Mutating a minibinder against the acetylase RimI

The target is RimI from Micrococcales, an enzyme that acetylates ribosomal protein S18. Its binding site combines a helical surface, where charged and hydrophobic side chains mix, with a neighbouring cleft lined by strands and loops. Nothing here has been measured: all structures and binding outcomes are computed.

Target sequence: MTHPGMLLRRAVPADAERAGTVHFTSWVETFTGLASPEFWARASQERSIATWRRLLDDGLDATLAEVDGEVVGLAIVGEATARNGHEPVRERELSNLYVLAAHHGTGIGQALLDAVLPRAAPAQLWAARGNPRAVRFYERNGFAADGATDDGSSFGGIEAVRLVR

Starting binder, 76 residues: MSSFEDISEEEMIEIIEGIKNSDDPSERLRNYLLLIRIEADKKYRDKLIELLKEYLDDEEFEEVMDILFKFPRIVG

Predicted complex (target, then binder):
């Protein structure tokens, strides 16, 4: 589905401020009430931007979604990793997919997912248990829980479930 | 690194030095991504942070810790 005024593109180093801001804003929208005080002690817009700048300068492959020239979402696929004693069950992992809340329900998350995992490519992902909207989105896209869980020890006290396609 | 079963201390040190000593951006990025992968497993997390503190100065350490923190492999 094509959203009028939406563009998907690879991030470039000049995008560090916009991507870092969107990533941080999305964390606030998603993990408020879920993440630990220790997580929030390290989370800031300035740190997010600095990290995006470093990684984009070194060639990080991230896909951005723009609507009318504004970055509103991002996605990254990478090599799957072990987590909380669970070995990967796929080669690829959707490691990040975020869309600003004002743009939820407009097809942007779907477009990002399809761009980074074309033709419903097999993958695994970890979604926060406290984010049922995201879990339902991934389930509609063929992902299913396989029983692996994380009690929050791997990231900010955020309990997570693995979904696999 | 060739195996997901066990990551040795020596392998962790090599990755850290590859970030510190490489002037090839692609190699440096690959090593950051390997550290993210290692840190995601709590079996190795404490040892990895110990080695990062040992082999990096304060500014390098904070930068690497921010990178590890920012890419937690949880979707929204």
């Amino acid at each position: 589905m094509t959203h009028p005024g939406m563009l998907l593109r690879r991030a470039v180093p000049a995008d560090a401020e916009r991507a870092g801001t969107v990533h941080f804003t999305s964390w606030v929208e998603t993990f408020t009430g879920l993440a630990s005080p220790e997580f929030w002690a390290r989370a800031s817009q300035e740190r997010s931007i600095a990290t995006w700048r470093r990684l984009l300068d070194d060639g990080l492959d991230a896909t951005l979604a723009e609507v009318d020239g504004e970055v509103v979402g991002l996605a990254i696929v990478g090599e799957a990793t072990a987590r909380n004693g669970h070995e990967p069950v796929r080669e690829r992992e959707l490691s990040n997919l975020y869309v600003l809340a004002a743009h939820h329900g407009t097809g942007i998350g779907q477009a990002l997912l399809d761009a980074v995992l074309p033709r419903a490519a097999p993958a695994q992902l970890w979604a926060a248990r406290g984010n049922p909207r995201a879990v339902r989105f991934y389930e509609r896209n063929g992902f299913a829980a396989d029983g692996a869980t994380d009690d929050g020890s791997s990231f900010g006290g955020i309990e997570a479930v693995r979904l696999v396609r | 690194m060739s195996s997901f079963e066990d990551i040795s201390e020596e392998e962790m040190i090599e990755i850290i030095e590859g970030i510190k000593n490489s002037d090839d951006p692609s190699e440096r990025l690959r090593n950051y991504l390997l550290l993210i992968r290692i840190e995601a497993d709590k079996k190795y997390r404490d040892k990895l942070i110990e080695l990062l503190k040992e082999y990096l100065d304060d500014e390098e350490f904070e930068e690497v810790m921010d990178i590890l923190f920012k890419f937690p492999r949880i979707v929204g």

The binder's second and fourth helices lie against the target's helical surface, while its tail, Pro72 to Gly76, reaches into the cleft. Each mutant is made from and compared with the reference, the best design so far.

What happens with Arg28Lys and Tyr32Trp, both in the second helix?

Result: This mutant is expected to be a weaker binder, so the starting design remains the reference. Lysine keeps the salt bridge to target Asp58 and avoids the like charge of target Arg54. Tryptophan still rests on target Arg54 and Leu55, adding a hydrogen bond to Asp58. These contacts look reasonable and do not explain the decline.

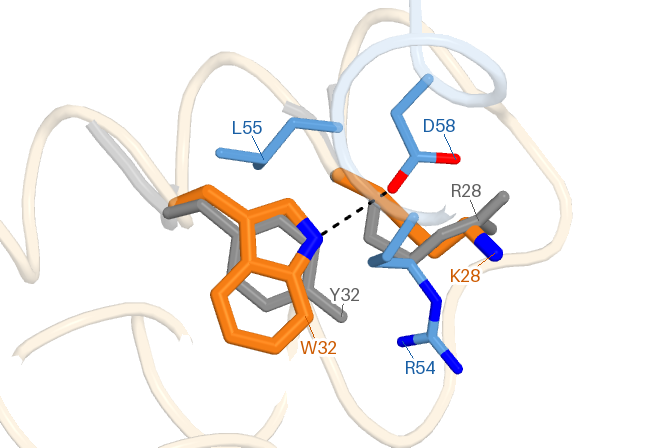
Tyr32Trp and Arg28Lys near target Arg54, Leu55 and Asp58, with old side chains gray, new ones orange and target residues blue. These views use one predicted model apiece and draw its polar contacts as dashes; only those that persist from model to model count as bonds in the text.

What about Ala40Gln in the second helix, Lys70Tyr in the fourth and Ile74Leu in the tail?

Result: A stronger binder is expected, and all three mutations enter the reference. Tyr70 gives up lysine's hydrogen bond to target Ser48 for one to the backbone of target Ser44, and lies against target Arg47 instead of His23. Leu74 retains its backbone hydrogen bonds and adds contact with target Trp126. Position 40 only grazes the target before and after. Improved packing is plausible, but no single mutation can be credited.

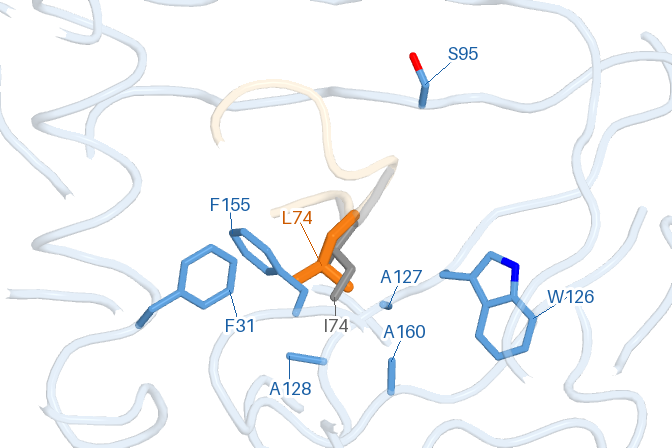
Ile74Leu among target Phe31, Ser95, Trp126 and Phe155.

How does a mutant with Tyr32Leu, Phe69Ala and Leu74Ile fare?

Result: It is expected to be a weaker binder and is dropped. In the fourth helix, Phe69 sits against target Trp27, Phe39, Arg42, Ala43 and Phe155, a largely aromatic patch that alanine can hardly reach. Leu32 keeps tyrosine's partners and Ile74 stays in the cleft, making the missing ring at 69 the likeliest cause.

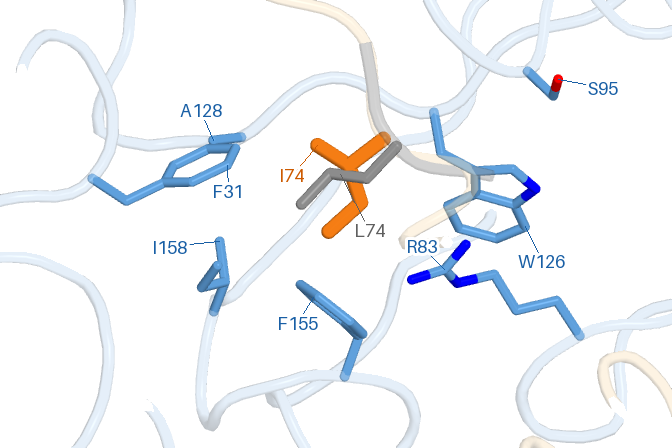
Leu74Ile beside target Phe31, Arg83, Trp126 and Phe155.

What follows from Pro25Arg and Leu29Tyr in the second helix?

Result: The expectation is a weaker binder, so the reference stands. Arg25 keeps proline's contact with target Asp58 and hydrogen-bonds to the backbone of target Asp57. Tyr29 touches target Leu55 but loses leucine's contact with target Gly59. This surface may prefer compact side chains, though the contacts do not settle it.

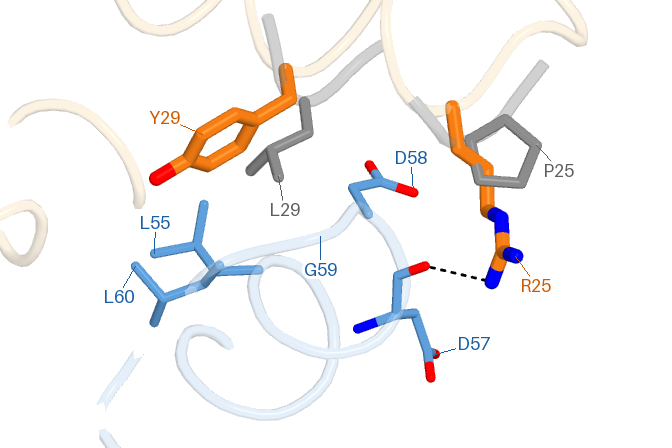
Leu29Tyr and Pro25Arg near target Leu55, Asp57, Asp58, Gly59 and Leu60.

What if the loop mutation Lys42Pro joins Leu74Ile and Val75Pro in the tail?

Result: The mutant is expected to be a weaker binder and is set aside. Val75 makes a backbone-to-backbone hydrogen bond with target Trp126. Proline, which has no amide hydrogen, stays in the cleft but loses that bond. Pro42 also forfeits lysine's hydrogen bonds to target Asn84 and Ser153, and Ile74 loses contact with target Trp126 and Ala127. Any of these could contribute.

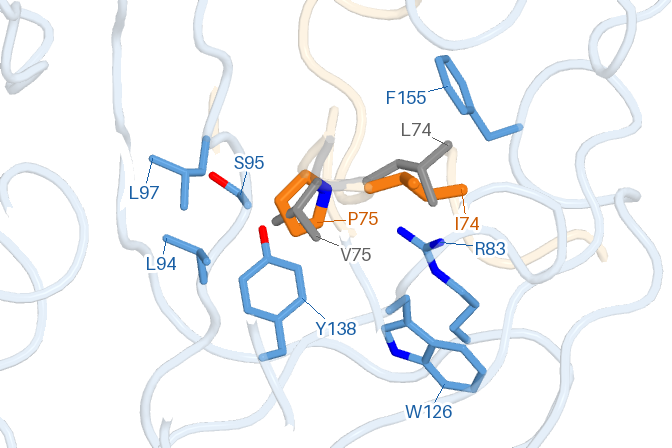
Leu74Ile and Val75Pro with target Leu94, Ser95, Trp126 and Tyr138.

Do Glu5Arg, near the binder's N-terminus, and Leu74Met make a difference?

Result: An equally strong binder, roughly, is expected, and the reference stays. Arg5 removes a like-charge pairing with target Glu87 but scarcely touches it. Met74 keeps leucine's backbone bonds and its packing against target Phe31, Phe155 and Ile158, suggesting that another hydrophobic side chain can serve here.

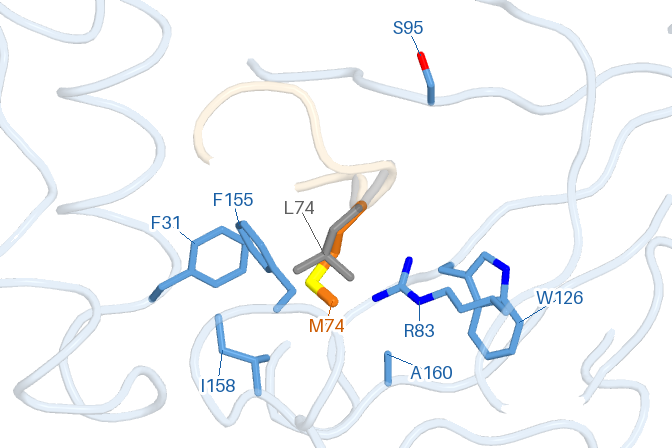
Leu74Met among target Phe31, Trp126, Phe155 and Ile158.

What comes of Met65Ile in the fourth helix with Arg73Pro in the tail?

Result: This pair is expected to give a stronger binder, which becomes the reference. Ile65 packs against target Arg42, which methionine only brushed. Pro73 loses arginine's hydrogen bond to target Glu79 but keeps the backbone bond to target Arg83 and contact with target Glu93 and Ser95. Proline may stiffen the tail in its bound shape, though either mutation could be responsible.

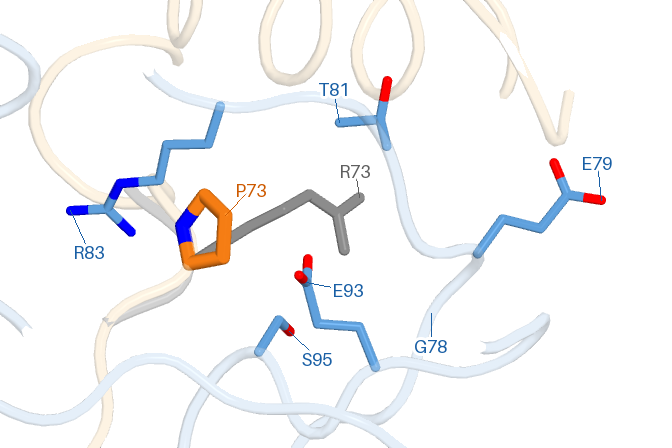
Arg73Pro beside target Glu79, Arg83, Glu93 and Ser95.

And Ser3Arg together with Ile65Asp?

Result: Neither a stronger nor a weaker binder is expected, and neither mutation is kept. Asp65 replaces packing on target Arg42 with a salt bridge and a backbone hydrogen bond, but binder Glu62 loses its own bridge to that arginine. Arg3 gives up serine's hydrogen bond to target Glu87. Gains and losses may cancel.

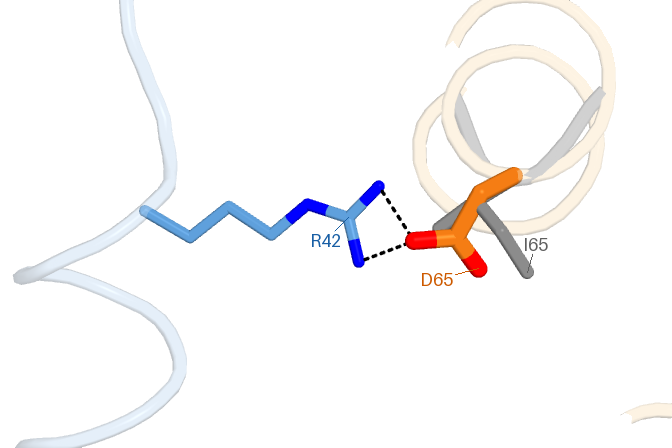
Ile65Asp next to target Arg42.

Where do Arg28Lys, Pro73Arg and Val75Pro lead?

Result: The mutant is expected to be a far weaker binder and is discarded. Pro75 loses both the backbone bond to target Trp126 and valine's packing against target Leu94, Asn96, Leu125, Ala127 and Tyr138. Arg73 no longer rests on target Glu93 and Ser95, and Lys28 lacks the salt bridge to target Asp58. A loosened tail probably explains much of the drop.

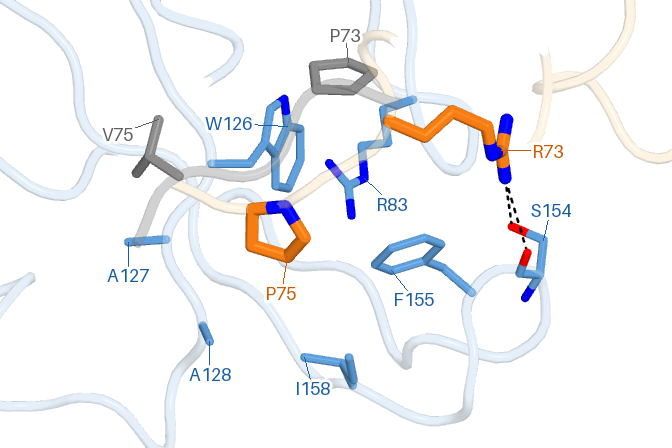
Val75Pro and Pro73Arg near target Arg83, Trp126, Ala127 and Phe155.

What is the effect of Glu63Ala in the fourth helix and Pro72Lys just beyond it?

Result: They are expected to make a stronger binder, and both are carried forward. Ala63 still touches target Arg54, without the salt bridge. Lys72 keeps contact with target Phe155 and gains a backbone hydrogen bond to target Asn96, despite approaching the positive target Arg83. Replacing proline frees a backbone amide, which may outweigh those costs, but the mutations are not tested separately.

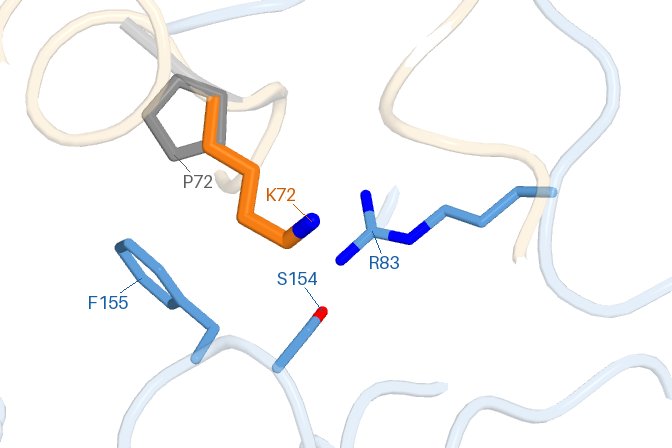
Pro72Lys beside target Arg83, Ser154 and Phe155.

How about Gln40Glu in the second helix with Phe71Leu in the fourth?

Result: A weaker binder is expected, leaving the reference unchanged. Phe71 nestles among target Thr51, Trp52, Leu55, Leu60 and Ile76, whereas leucine retains only Leu55. Glu40 also loses contact with target Thr81. An underfilled hydrophobic pocket seems the more likely cause.

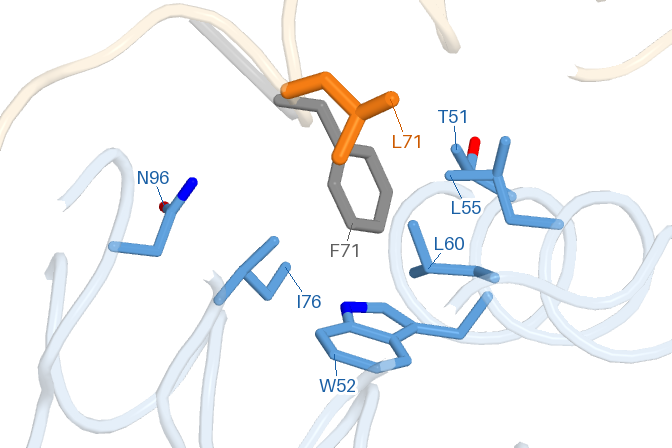
Phe71Leu among target Thr51, Trp52, Leu55, Leu60 and Ile76.

What do Met1Trp and Tyr70Gln do?

Result: The mutant is expected to be a comparable binder and is not adopted. Trp1 finds no lasting partner. Gln70 loses tyrosine's hydrogen bonds to the backbone of target Arg42 and Ser44, but bonds to target His23 and Ser48 and still packs against target Trp27 and Thr51. An aromatic ring appears optional here.

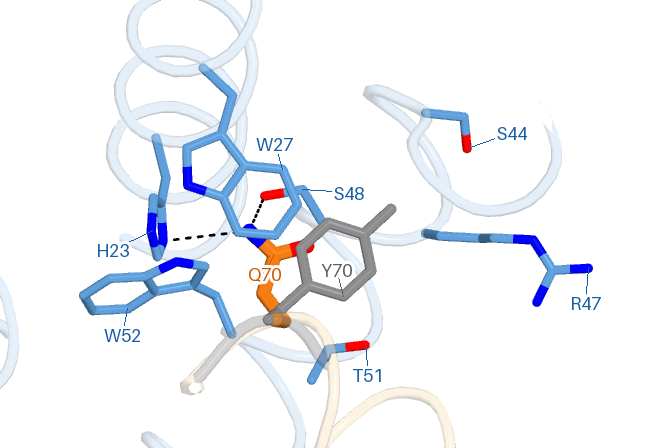
Tyr70Gln with target His23, Trp27, Ser44, Ser48 and Thr51.

What happens when Glu39Tyr, in the second helix, accompanies Leu74Phe?

Result: Expected binding is about the same, so the reference holds. Tyr39 packs on target Ser154, which glutamate hardly reached. Phe74 keeps its backbone bonds and exchanges contact with target Trp126 for Ala128, Ile158 and Ala160. The cleft seems to accept the ring without rewarding it.

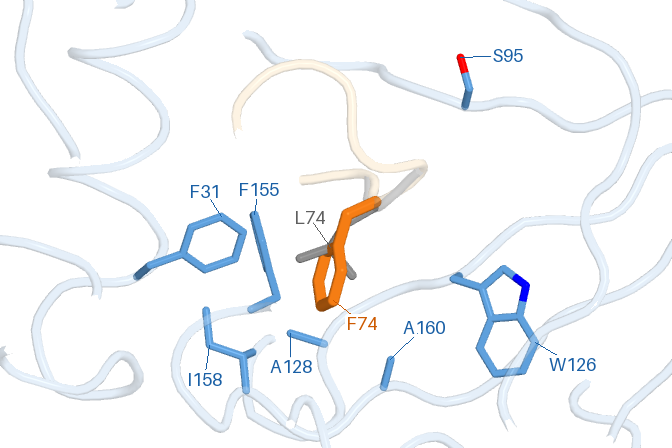
Leu74Phe among target Phe31, Ala128, Phe155, Ile158 and Ala160.

How do Pro25Asn and Leu29His in the second helix combine with Glu62Val in the fourth?

Result: A far weaker binder is expected, and none is kept. Val62 cannot form glutamate's salt bridges to target Arg42 and Arg47, and binder Asp66 also loses its bridge to Arg42. Asn25 slips away from target Asp58, while His29 loses target Gly59. Lost charge pairing and poorer packing probably both contribute.

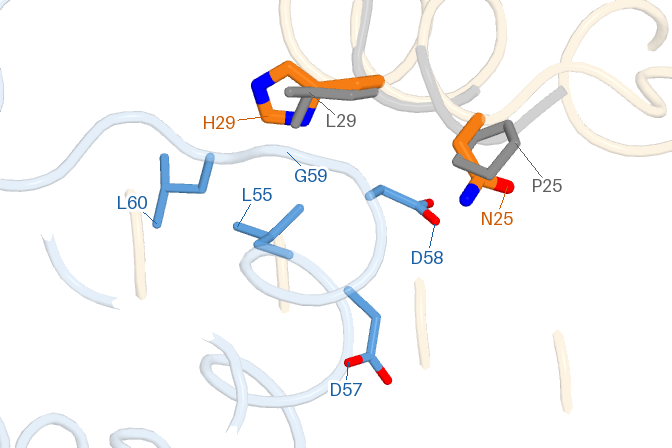
Leu29His and Pro25Asn near target Asp57, Asp58, Gly59 and Leu60.

What of Pro25Ala with Leu74Phe?

Result: This mutant is expected to be a similar binder, and the reference is retained. Alanine preserves proline's contact with target Asp58, so the proline ring seems dispensable. Phe74 again trades target Trp126 for Ala128, Ile158 and Ala160.

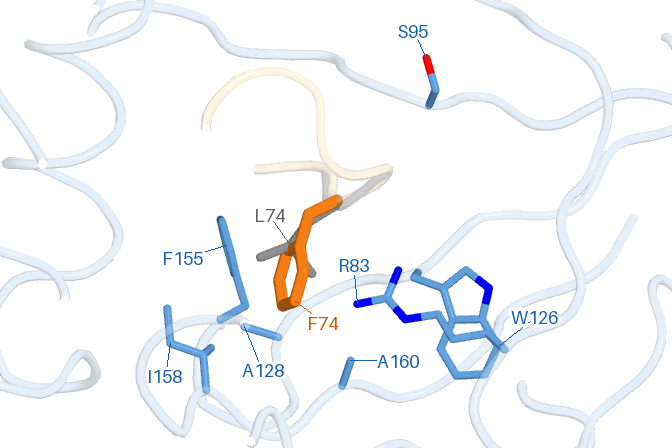
Leu74Phe beside target Trp126, Ala128, Ile158 and Ala160.

The best design carries Ala40Gln, Glu63Ala, Met65Ile, Lys70Tyr, Pro72Lys, Arg73Pro and Ile74Leu. It is expected to be a far stronger binder than the start, and its interface is predicted with confidence.

Final sequence: MSSFEDISEEEMIEIIEGIKNSDDPSERLRNYLLLIRIEQDKKYRDKLIELLKEYLDDEEFEAVIDILFYFKPLVG

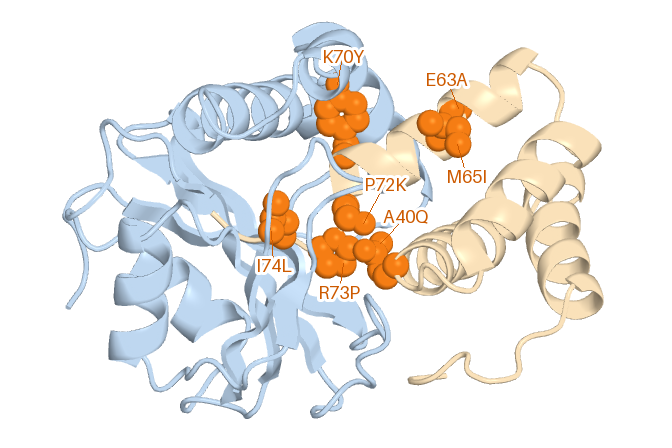
The final complex, with the target pale blue, the binder pale orange and side chains that differ from the start as orange spheres.

So what does this target want? The predictions favor a tail whose backbone hydrogen-bonds along the cleft, with lysine at binder position 72, proline at 73, valine at 75, and leucine, methionine or phenylalanine at 74. In the fourth helix they favor phenylalanines at 69 and 71 to cover hydrophobic patches, a side chain at 70 that both packs and hydrogen-bonds, and acids at 62 and 66 facing target Arg42 and Arg47. In the second helix they favor a small residue at 25, leucine at 29 and tyrosine at 32. They argue against proline at 75, shrinking either phenylalanine, or removing the charge at 62. Because every mutant combines mutations, each preference remains an inference.